Mutations in a minibinder against the reductase FabG

The site on bacterial 3-oxoacyl-[acyl-carrier-protein] reductase, FabG, poses a mixed chemical problem. Much of it consists of loops, where nonpolar side chains lie among hydroxyls, amides and exposed backbone, so a binder must cover greasy surface without stranding polar groups. All structures and binding outcomes described here are computed predictions, and none comes from an assay.

Target sequence: MSTLTGKTALVTGGSRGIGRAVALRLAADGARVAVHYGGNKVAADETVGLIEDAGGRAFAVRADFAAADAADRMFEQLVPALDGAGLDILVNNAGIGSTNPVAGVTAAEFDELFTVNVRTPFLVVQRALPLLNDGGRVVQIGSVASTRIAVSTQIAYTMTKAALDAMTPSLANELGRRGITVNTVAPGVIRTDLTAGHTASPEAVAGLSAITALGRLGEPEDVAGAVGFLAGPDAAFVTGQTLDVCGGNWLGPIIPA

Starting binder sequence: SDEEFYEFERRFEERWAAFRKEMLIFGFDAQIAAENWDSFSEEQKENFLKEVKDFFKKYREMMKELKKYRKARREFERRKRQ

The two are predicted to dock like this:
């Protein structure tokens, strides 16, 4: 018996990477999954196809998180597709990244980061509230770069993750009487596209593995496993928390044998 | 001498700790660059490619130092067993 049978989940940014792994995991656990995407319909259709090929249920929902009406456009598609069932699981994963030091961040870049990573996710939570079933789950995808590690090249980006993190305990407090839990999963460095193109190297993978307590890079499935736990019945008393899924990459100087 | 090894070990551990921080920064930057490359400005792309080159130089130097440290530690441990 799958632990999420009869549940419906929305995974924002679910077309690839961590979001895809989360969508696949929740579907494997029995949930029907709404896979949100921005502009990459092909990737979203691939994720839906993978779920359906494995015997699960999924559908795609398009919204450009940079647009002022993104949440409205998302829920105009989501609500009819729910067919009166409500929403049990919300995973806030969609976002964009940036690697500029403070002096290099333009006002336009700053505004886009906050719109996509903070404003729109907040409005998605707002629109989801009347649809969330009692006993539901909200899982935010954060980053250890906002809580554990000083990454000087990502200050504007990490500010957006910290803003999203701040919502977790307050929203958990607001929704607790409905049996709804709200938690953050904070990944470390995850092997998604690190090995692709001109940014990939075996040396980077080896170096990151060497400094990580578990001796390897995280995979999207490691994050999806943590989300699966938080979304399921075993996590019913876990709320307002941040769970690092980073293999111990910040714990201290480990010199490999 | 034992004192020479302990001083070498202390210096190596300090350098390893500094390298670890740099490795983490690079890893997060590489992930962001890989996931967002098409939306990066040309300046962002150029800055990241420079970061890649600088990092690999440091990585190669540190891996040579790690190899030296491992050899010295094994020899130190063998001497202590005798």

The 82-residue binder has two helices joined by a loop. The first supplies most of the interface, while the second meets the target around Thr199, Glu203 and the C-terminal tail. Every mutation is in the binder, and each trial starts from, and is compared with, the best design so far.

Trial 1. With F12I, R20Y, N36D and F56H, the binder is predicted to hold the target about as firmly. Binder Tyr20 preserves the arginine's hydrogen bonds to the backbone of target Asn249 and Gly252 and also bonds to that of Trp250. Binder His56 bonds to target Ser201, but the smaller Ile12 only grazes target Ile255. Gains and losses may cancel, and the starting design stays.

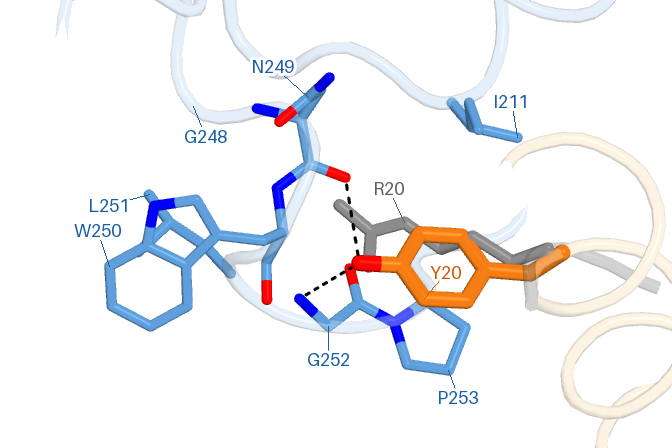
R20Y near target Ile211 and Gly248 to Pro253, with the old side chain gray, the new one orange and target residues blue. Here and below, any dashes link polar atoms that lie close in one sampled model; the text follows the consensus of the predictions, so the two can differ.

Trial 2. With R15K, M23T, I25N and Y59F, the binder is predicted to grip the target better. Binder Asn25 still lies against target Val151 and adds a hydrogen bond to the Ser152 backbone, which an isoleucine side chain cannot offer. Binder Thr23 keeps the methionine's partners, Phe59 adds target Ala206, and position 15 remains without lasting contact. The polar match at 25 plausibly helps, though it is not tested alone. All four mutations are carried forward.

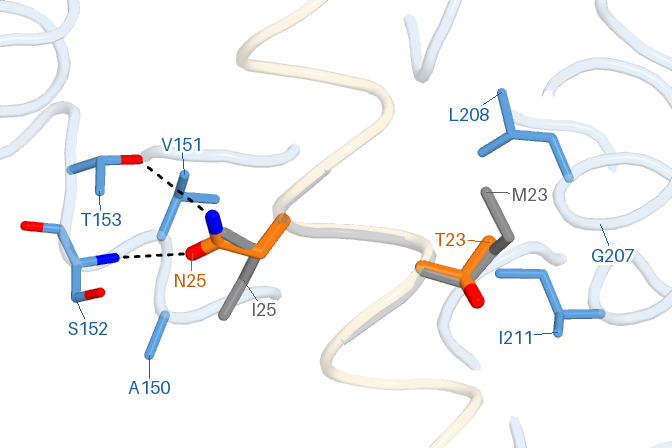
M23T and I25N with target Ala150 to Thr153, Gly207, Leu208 and Ile211.

Trial 3. For W16F, E35D and F40Y, the prediction is looser binding. Binder Phe16 lacks the indole NH and loses the hydrogen bond to the backbone of target Ile254, along with packing against Ala210 and Pro253. Binder Asp35 remains marginal, and Tyr40 bonds to target Thr99. The losses at the tail may outweigh that bond, and the mutations are dropped.

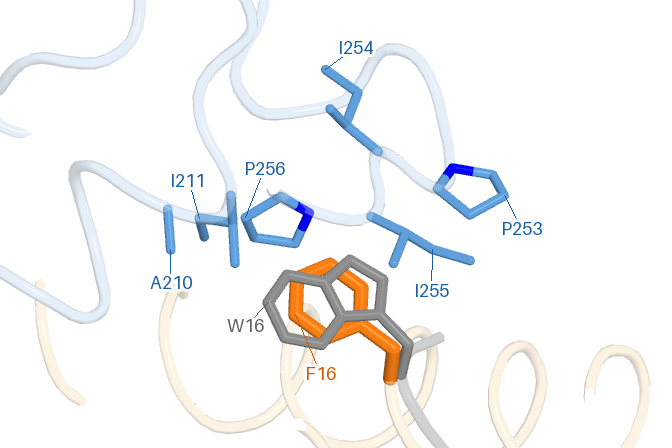
W16F with target Ala210, Ile211 and Pro253 to Pro256.

Trial 4. The combination W16F, D29F and Q44N counts as a predicted loss for binding. Binder Phe16 now rests only on target Ile255. Binder Phe29 cannot reproduce the aspartate's hydrogen bonds to target Thr153 and Gln154, and the shorter Asn44 scarcely reaches target Asn100. Leaving polar groups unpartnered is a likely cost, and nothing is kept.

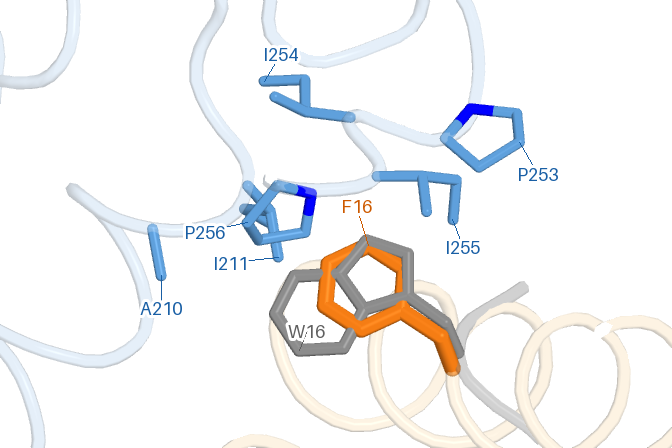
W16F beside target Ala210, Ile211, Ile254 and Ile255.

Trial 5. With N25Y, G27F, W37S and Y69W, the binder is expected to hold the target less firmly. Binder Phe27 meets target Val189, Leu208, Leu217 and their neighbours, where glycine makes little contact. However, binder Tyr25 trades the backbone bond at target Ser152 for another at Ala150, and binder Phe19 leaves target Ile211. The added bulk may shift the first helix. The set is discarded.

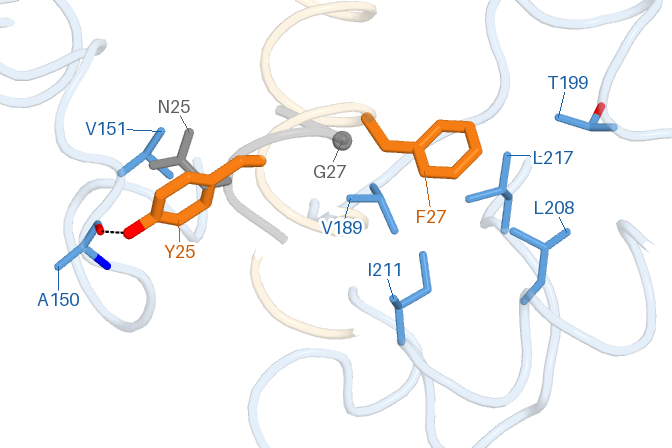
G27F and N25Y with target Ala150, Val151, Val189, Leu208 and Leu217.

Trial 6. With L24I, F40L and L49Q, the modelled binder grips the target worse. Binder Ile24 retains target Ile149 and Ile211 but loses Asn249. In the binder's loop, Leu40 gives up the ring's contact with target Thr99, and nearby contacts with target Gly97 and Asn100 disappear. Binder Gln49 loses a faint contact with target His198. Thinner packing probably explains the decline, and the design stays unchanged.

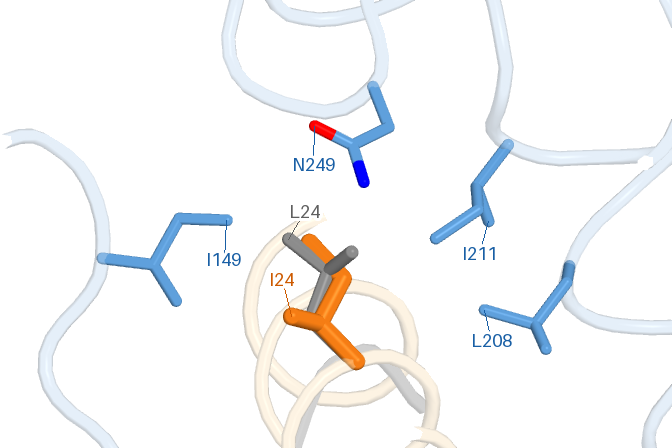
L24I among target Ile149, Leu208, Ile211 and Asn249.

Trial 7. For R20A and G27W, computed binding is looser. Binder Ala20 keeps only target Ile211, surrendering backbone bonds to Asn249, Trp250 and Gly252. Binder Trp27 spreads over target Val189, Ala204, Leu208 and Leu217. The effects are not separated, but as in trial 5, a large ring at 27 brings more contact and a poorer result, suggesting crowding. The pair is set aside.

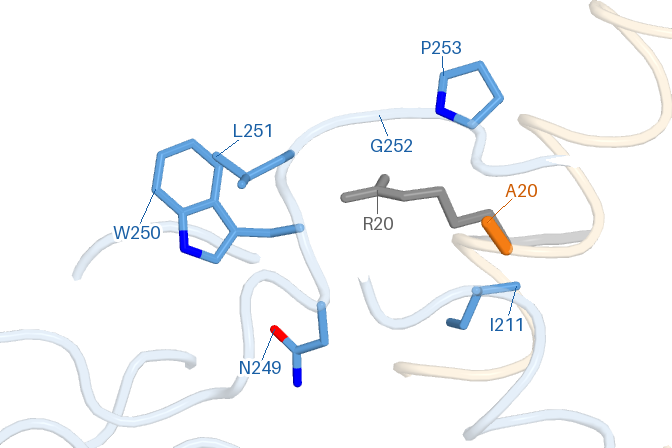
R20A with target Ile211 and Asn249 to Pro253.

Trial 8. The combination A30L, I32M and F55Y is a predicted win for binding. Binder Leu30 reaches target Leu194, Thr199 and Ser201, whereas alanine only brushes Thr199. Flexible binder Met32 keeps target Gly97 to Thr99 and Tyr157 while adding Gln154, and binder Tyr55 settles against target Glu203. Longer side chains seem to fill available space, although their shares are unknown. All three are carried forward.

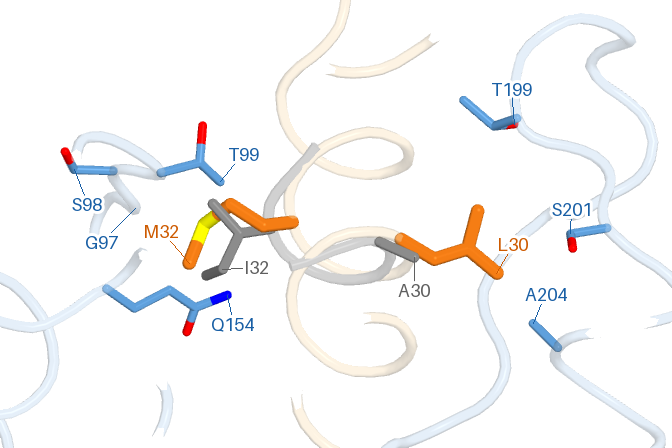
I32M and A30L with target Gly97 to Thr99, Gln154, Thr199 and Ser201.

Trial 9. With Y6L, F56K and R70Q, the binder is predicted to hold the target more firmly. Binder Lys56 lies against target Glu203, as the phenylalanine does, but brings a complementary charge. Binder Gln70 hydrogen-bonds to the backbone of target Pro256 as well as Ala257, while position 6 stays outside the interface. Either the charge or the tail bonding could contribute, and all three mutations are kept.

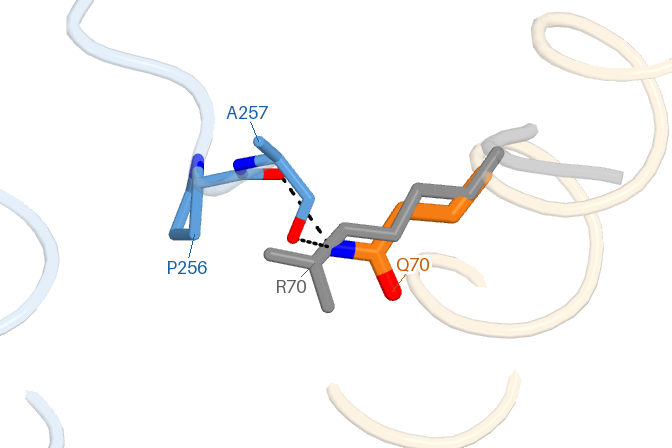
R70Q beside target Pro256 and Ala257.

Trial 10. With A34Y, N36S, K56Y and F59W, the binder is expected to grip the target far worse. The new aromatics hydrogen-bond to the target between Thr199 and Glu203, yet binder Phe26 and Leu30 lose target Ser201, and binder Tyr55 loses target Glu203. The lysine's charge also goes, and binder Ser36 falls short of target Gly97. Several large rings may disrupt the existing fit. None is retained.

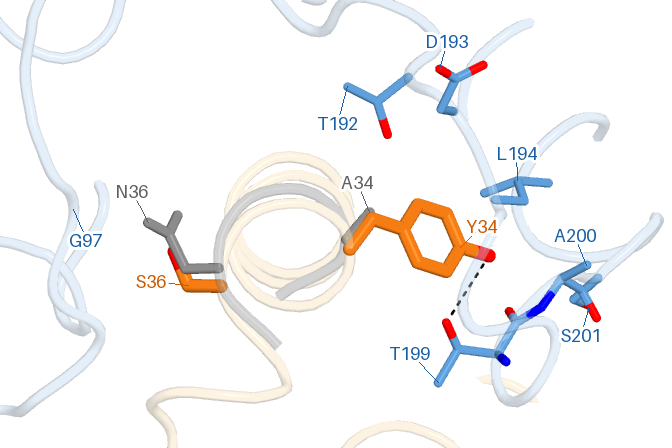
A34Y and N36S with target Gly97, Leu194 and Thr199 to Ser201.

Trial 11. For N25D, G27A, F28A and M32L, the prediction is looser binding. Removing the ring of binder Phe28 vacates a largely nonpolar pocket, abandoning target Val144, Ala145, Ile149, Gly188 and Val189. Binder Asp25 loses the hydrogen bonds to target Ser152 and Thr153. These losses look more serious than the changes at binder Ala27, which gains a little packing, and Leu32, which leaves target Ser98. The set is dropped.

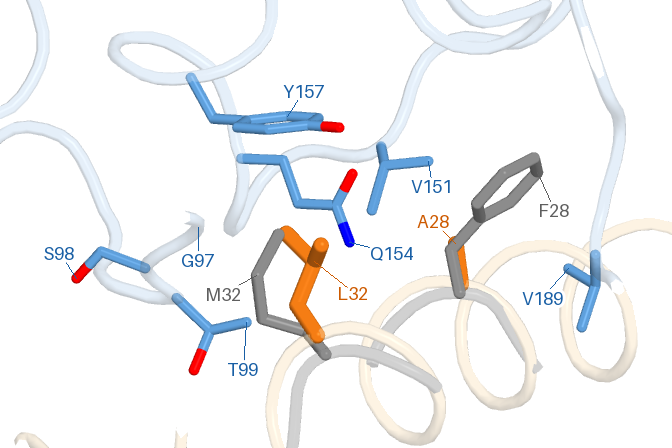
F28A and M32L with target Gly97 to Thr99, Val151, Tyr157 and Val189.

Trial 12. The pair R20A and V52S counts as a predicted win for binding. Binder Ala20 again keeps target Ile211 while losing the arginine's backbone bonds, and position 52 has no lasting target contact before or after. The contacts do not explain the gain. The result does make Trp27 the likelier problem in trial 7, although the surrounding sequence differs. Both mutations are carried forward.

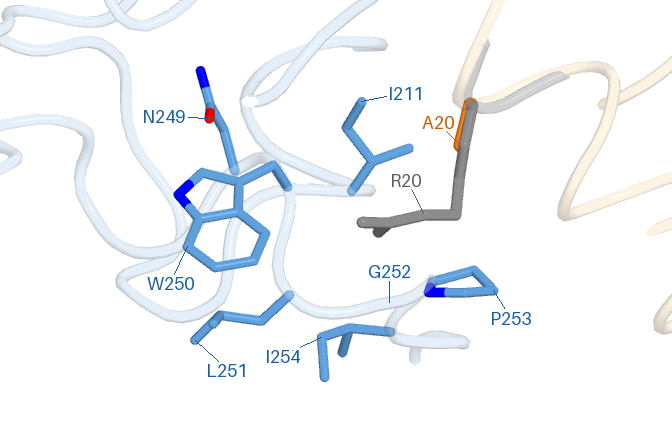
R20A with target Ile211 and Asn249 to Ile254.

Trial 13. With F26N, Q31E and K56E, the modelled binder holds the target less firmly. Binder Glu56 places a negative charge beside target Glu203, and binder Asn26 nearly loses the ring's contact with target Ala204. Binder Glu31 preserves the bond to the backbone of target Ile190. Repulsion and reduced packing are both plausible costs, and nothing is kept.

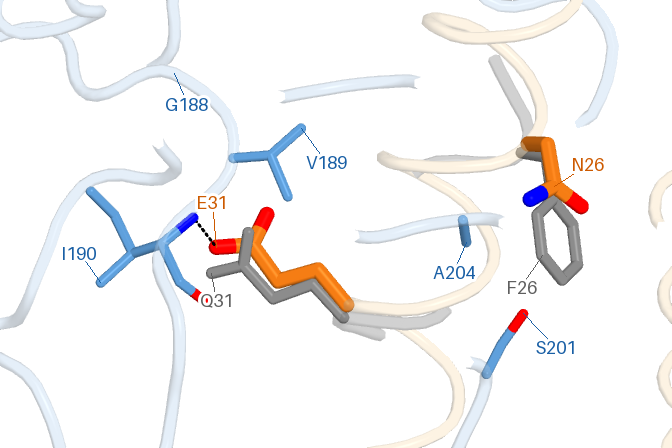
Q31E and F26N with target Gly188 to Ile190, Ser201 and Ala204.

Trial 14. With F40I, K56Y and F59L, the binder is predicted to grip the target far worse. Binder Ile40 loses target Thr99, echoing trial 6, and binder Leu59 no longer covers target Ala206 and Gly207. Binder Tyr56 bonds to target Ser201 but removes the positive charge near Glu203. Branched aliphatic side chains appear to be poor substitutes for these rings. The set is discarded.

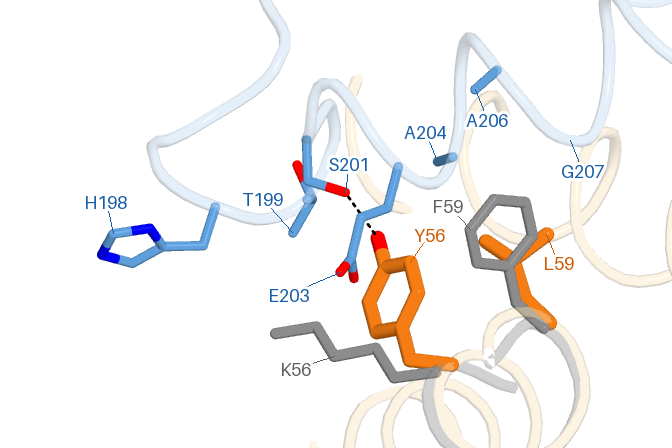
F59L and K56Y with target Ser201, Glu203, Ala204, Ala206 and Gly207.

Trial 15. For F12R, A20P and E35D, computed binding is far looser. Binder Arg12 exchanges packing against target Ile255 for a backbone bond to Pro256, and binder Asp35 bonds to target Thr192. Binder Pro20 adds target Pro253, but binder Trp16 loses target Ala210, Ile211 and Pro253. Proline lacks the backbone NH that a helix uses and may distort the turn carrying the tryptophan. None is retained.

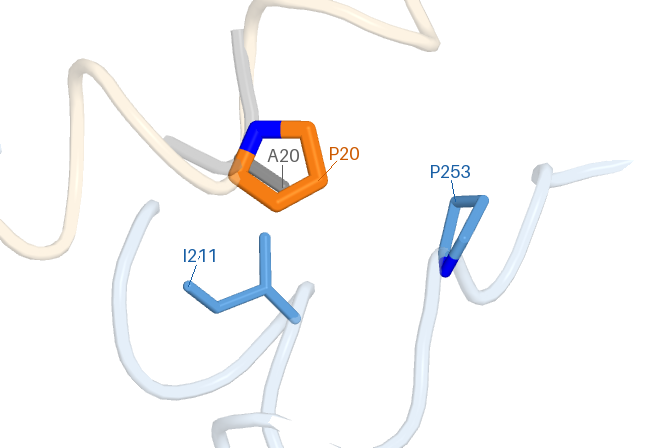
A20P beside target Ile211 and Pro253.

Trial 16. The combination F28W, A34L and Q70I is a predicted loss for binding. Binder Trp28 finds no partners beyond those of phenylalanine, while nearby Asn25 loses target Val151 and the Ser152 backbone bond, perhaps displaced by the larger ring. Binder Ile70 forfeits the hydrogen bonds to target Pro256 and Ala257. Binder Leu34 adds target Leu194, apparently too little compensation. The design stays unchanged.

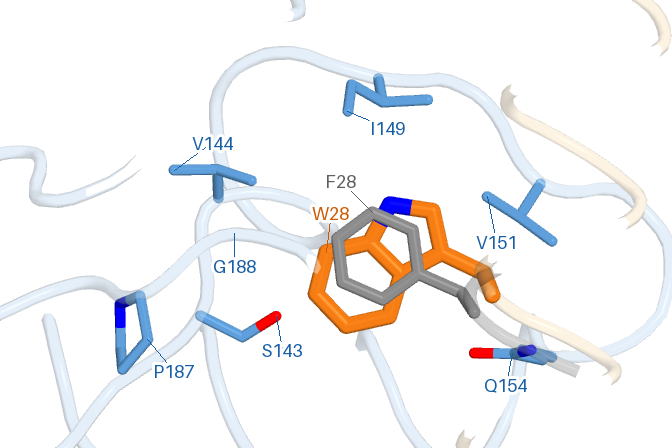
F28W among target Val144, Ile149, Val151, Gln154 and Gly188.

Trial 17. With T23M, N25S and Y55F, the binder is expected to hold the target far less firmly. Binder Ser25, though polar, seems too short to keep the asparagine's bonds to target Ser152 and Thr153. Binder Met23 gains target Ala204, while binder Phe55 loses it. The missing bonds are the most evident cost, but the two reversions may contribute. The set is dropped.

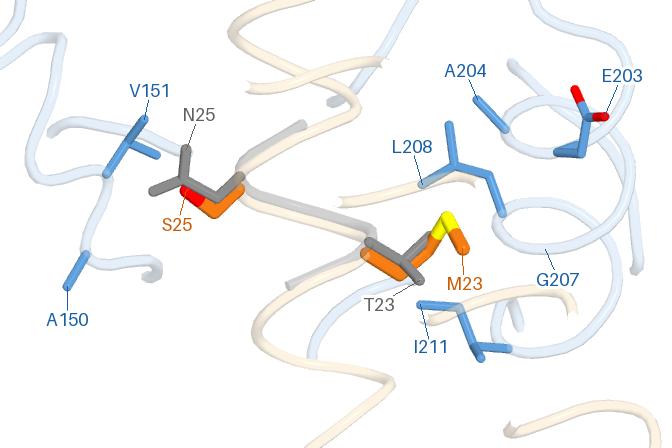
T23M and N25S with target Ala150, Val151, Ala204, Gly207, Leu208 and Ile211.

Trial 18. With F12V, L30V, M32Q and F59N, the modelled binder grips the target worse. Binder Val12 hardly reaches target Ile255, Val30 leaves target Thr199, and Asn59 uncovers target Ala206 and Gly207 while bonding to the Glu203 backbone. Binder Gln32 bonds to target Ser98 and Gln154 but loses Tyr157. The new polar contacts apparently do not repay the lost packing, and nothing is kept.

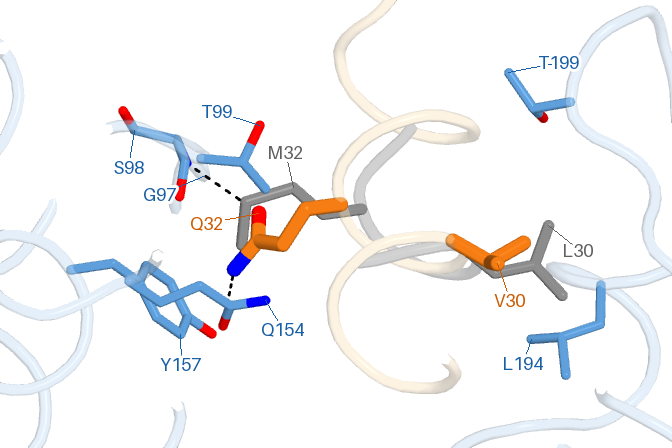
M32Q and L30V with target Gly97 to Thr99, Gln154, Tyr157, Leu194 and Thr199.

The best design overall comes from trial 12 and carries Y6L, R15K, R20A, M23T, I25N, A30L, I32M, V52S, F55Y, F56K, Y59F and R70Q. It is predicted to bind far better than the start, and its interface is modelled with confidence.

Final binder sequence: SDEEFLEFERRFEEKWAAFAKETLNFGFDLQMAAENWDSFSEEQKENFLKESKDYKKKFREMMKELKKYQKARREFERRKRQ

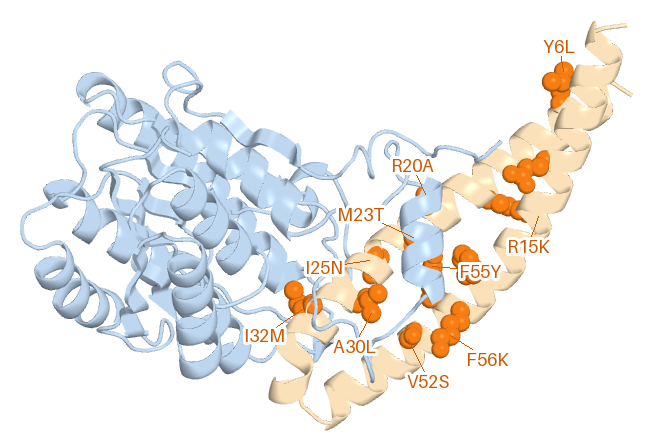
The final complex, with the target pale blue, the binder pale orange and side chains that differ from the start as orange spheres.

Because every trial combines mutations, preferences at single positions remain inferences. At the centre of the binder's first helix, the predictions favor Phe28 in the pocket around target Val144, Ile149 and Val189, supported by medium-sized nonpolar side chains at binder Leu24, Leu30 and Met32. They favor hydrogen-bonding partners, binder Asn25 and Asp29, for the target loop from Ser152 to Gln154. The target's tail is best served by binder Phe12 and Trp16 for packing, with Trp16 and Gln70 bonding to its backbone. Elsewhere they favor binder Phe40 against target Thr99, binder Phe59 over target Ala206 and Gly207, and binder Tyr55 and positively charged Lys56 beside target Glu203. Alanine suffices at binder position 20.

Predicted binding is weaker in binders with large rings at 27, proline at 20, an acid at 56, alanine or tryptophan at 28, smaller side chains at 16, 40 or 59, or side chains that abandon the hydrogen bonds at 25, 29 or 70. Overall, the predictions favor added contacts that leave this central packing and polar network in place.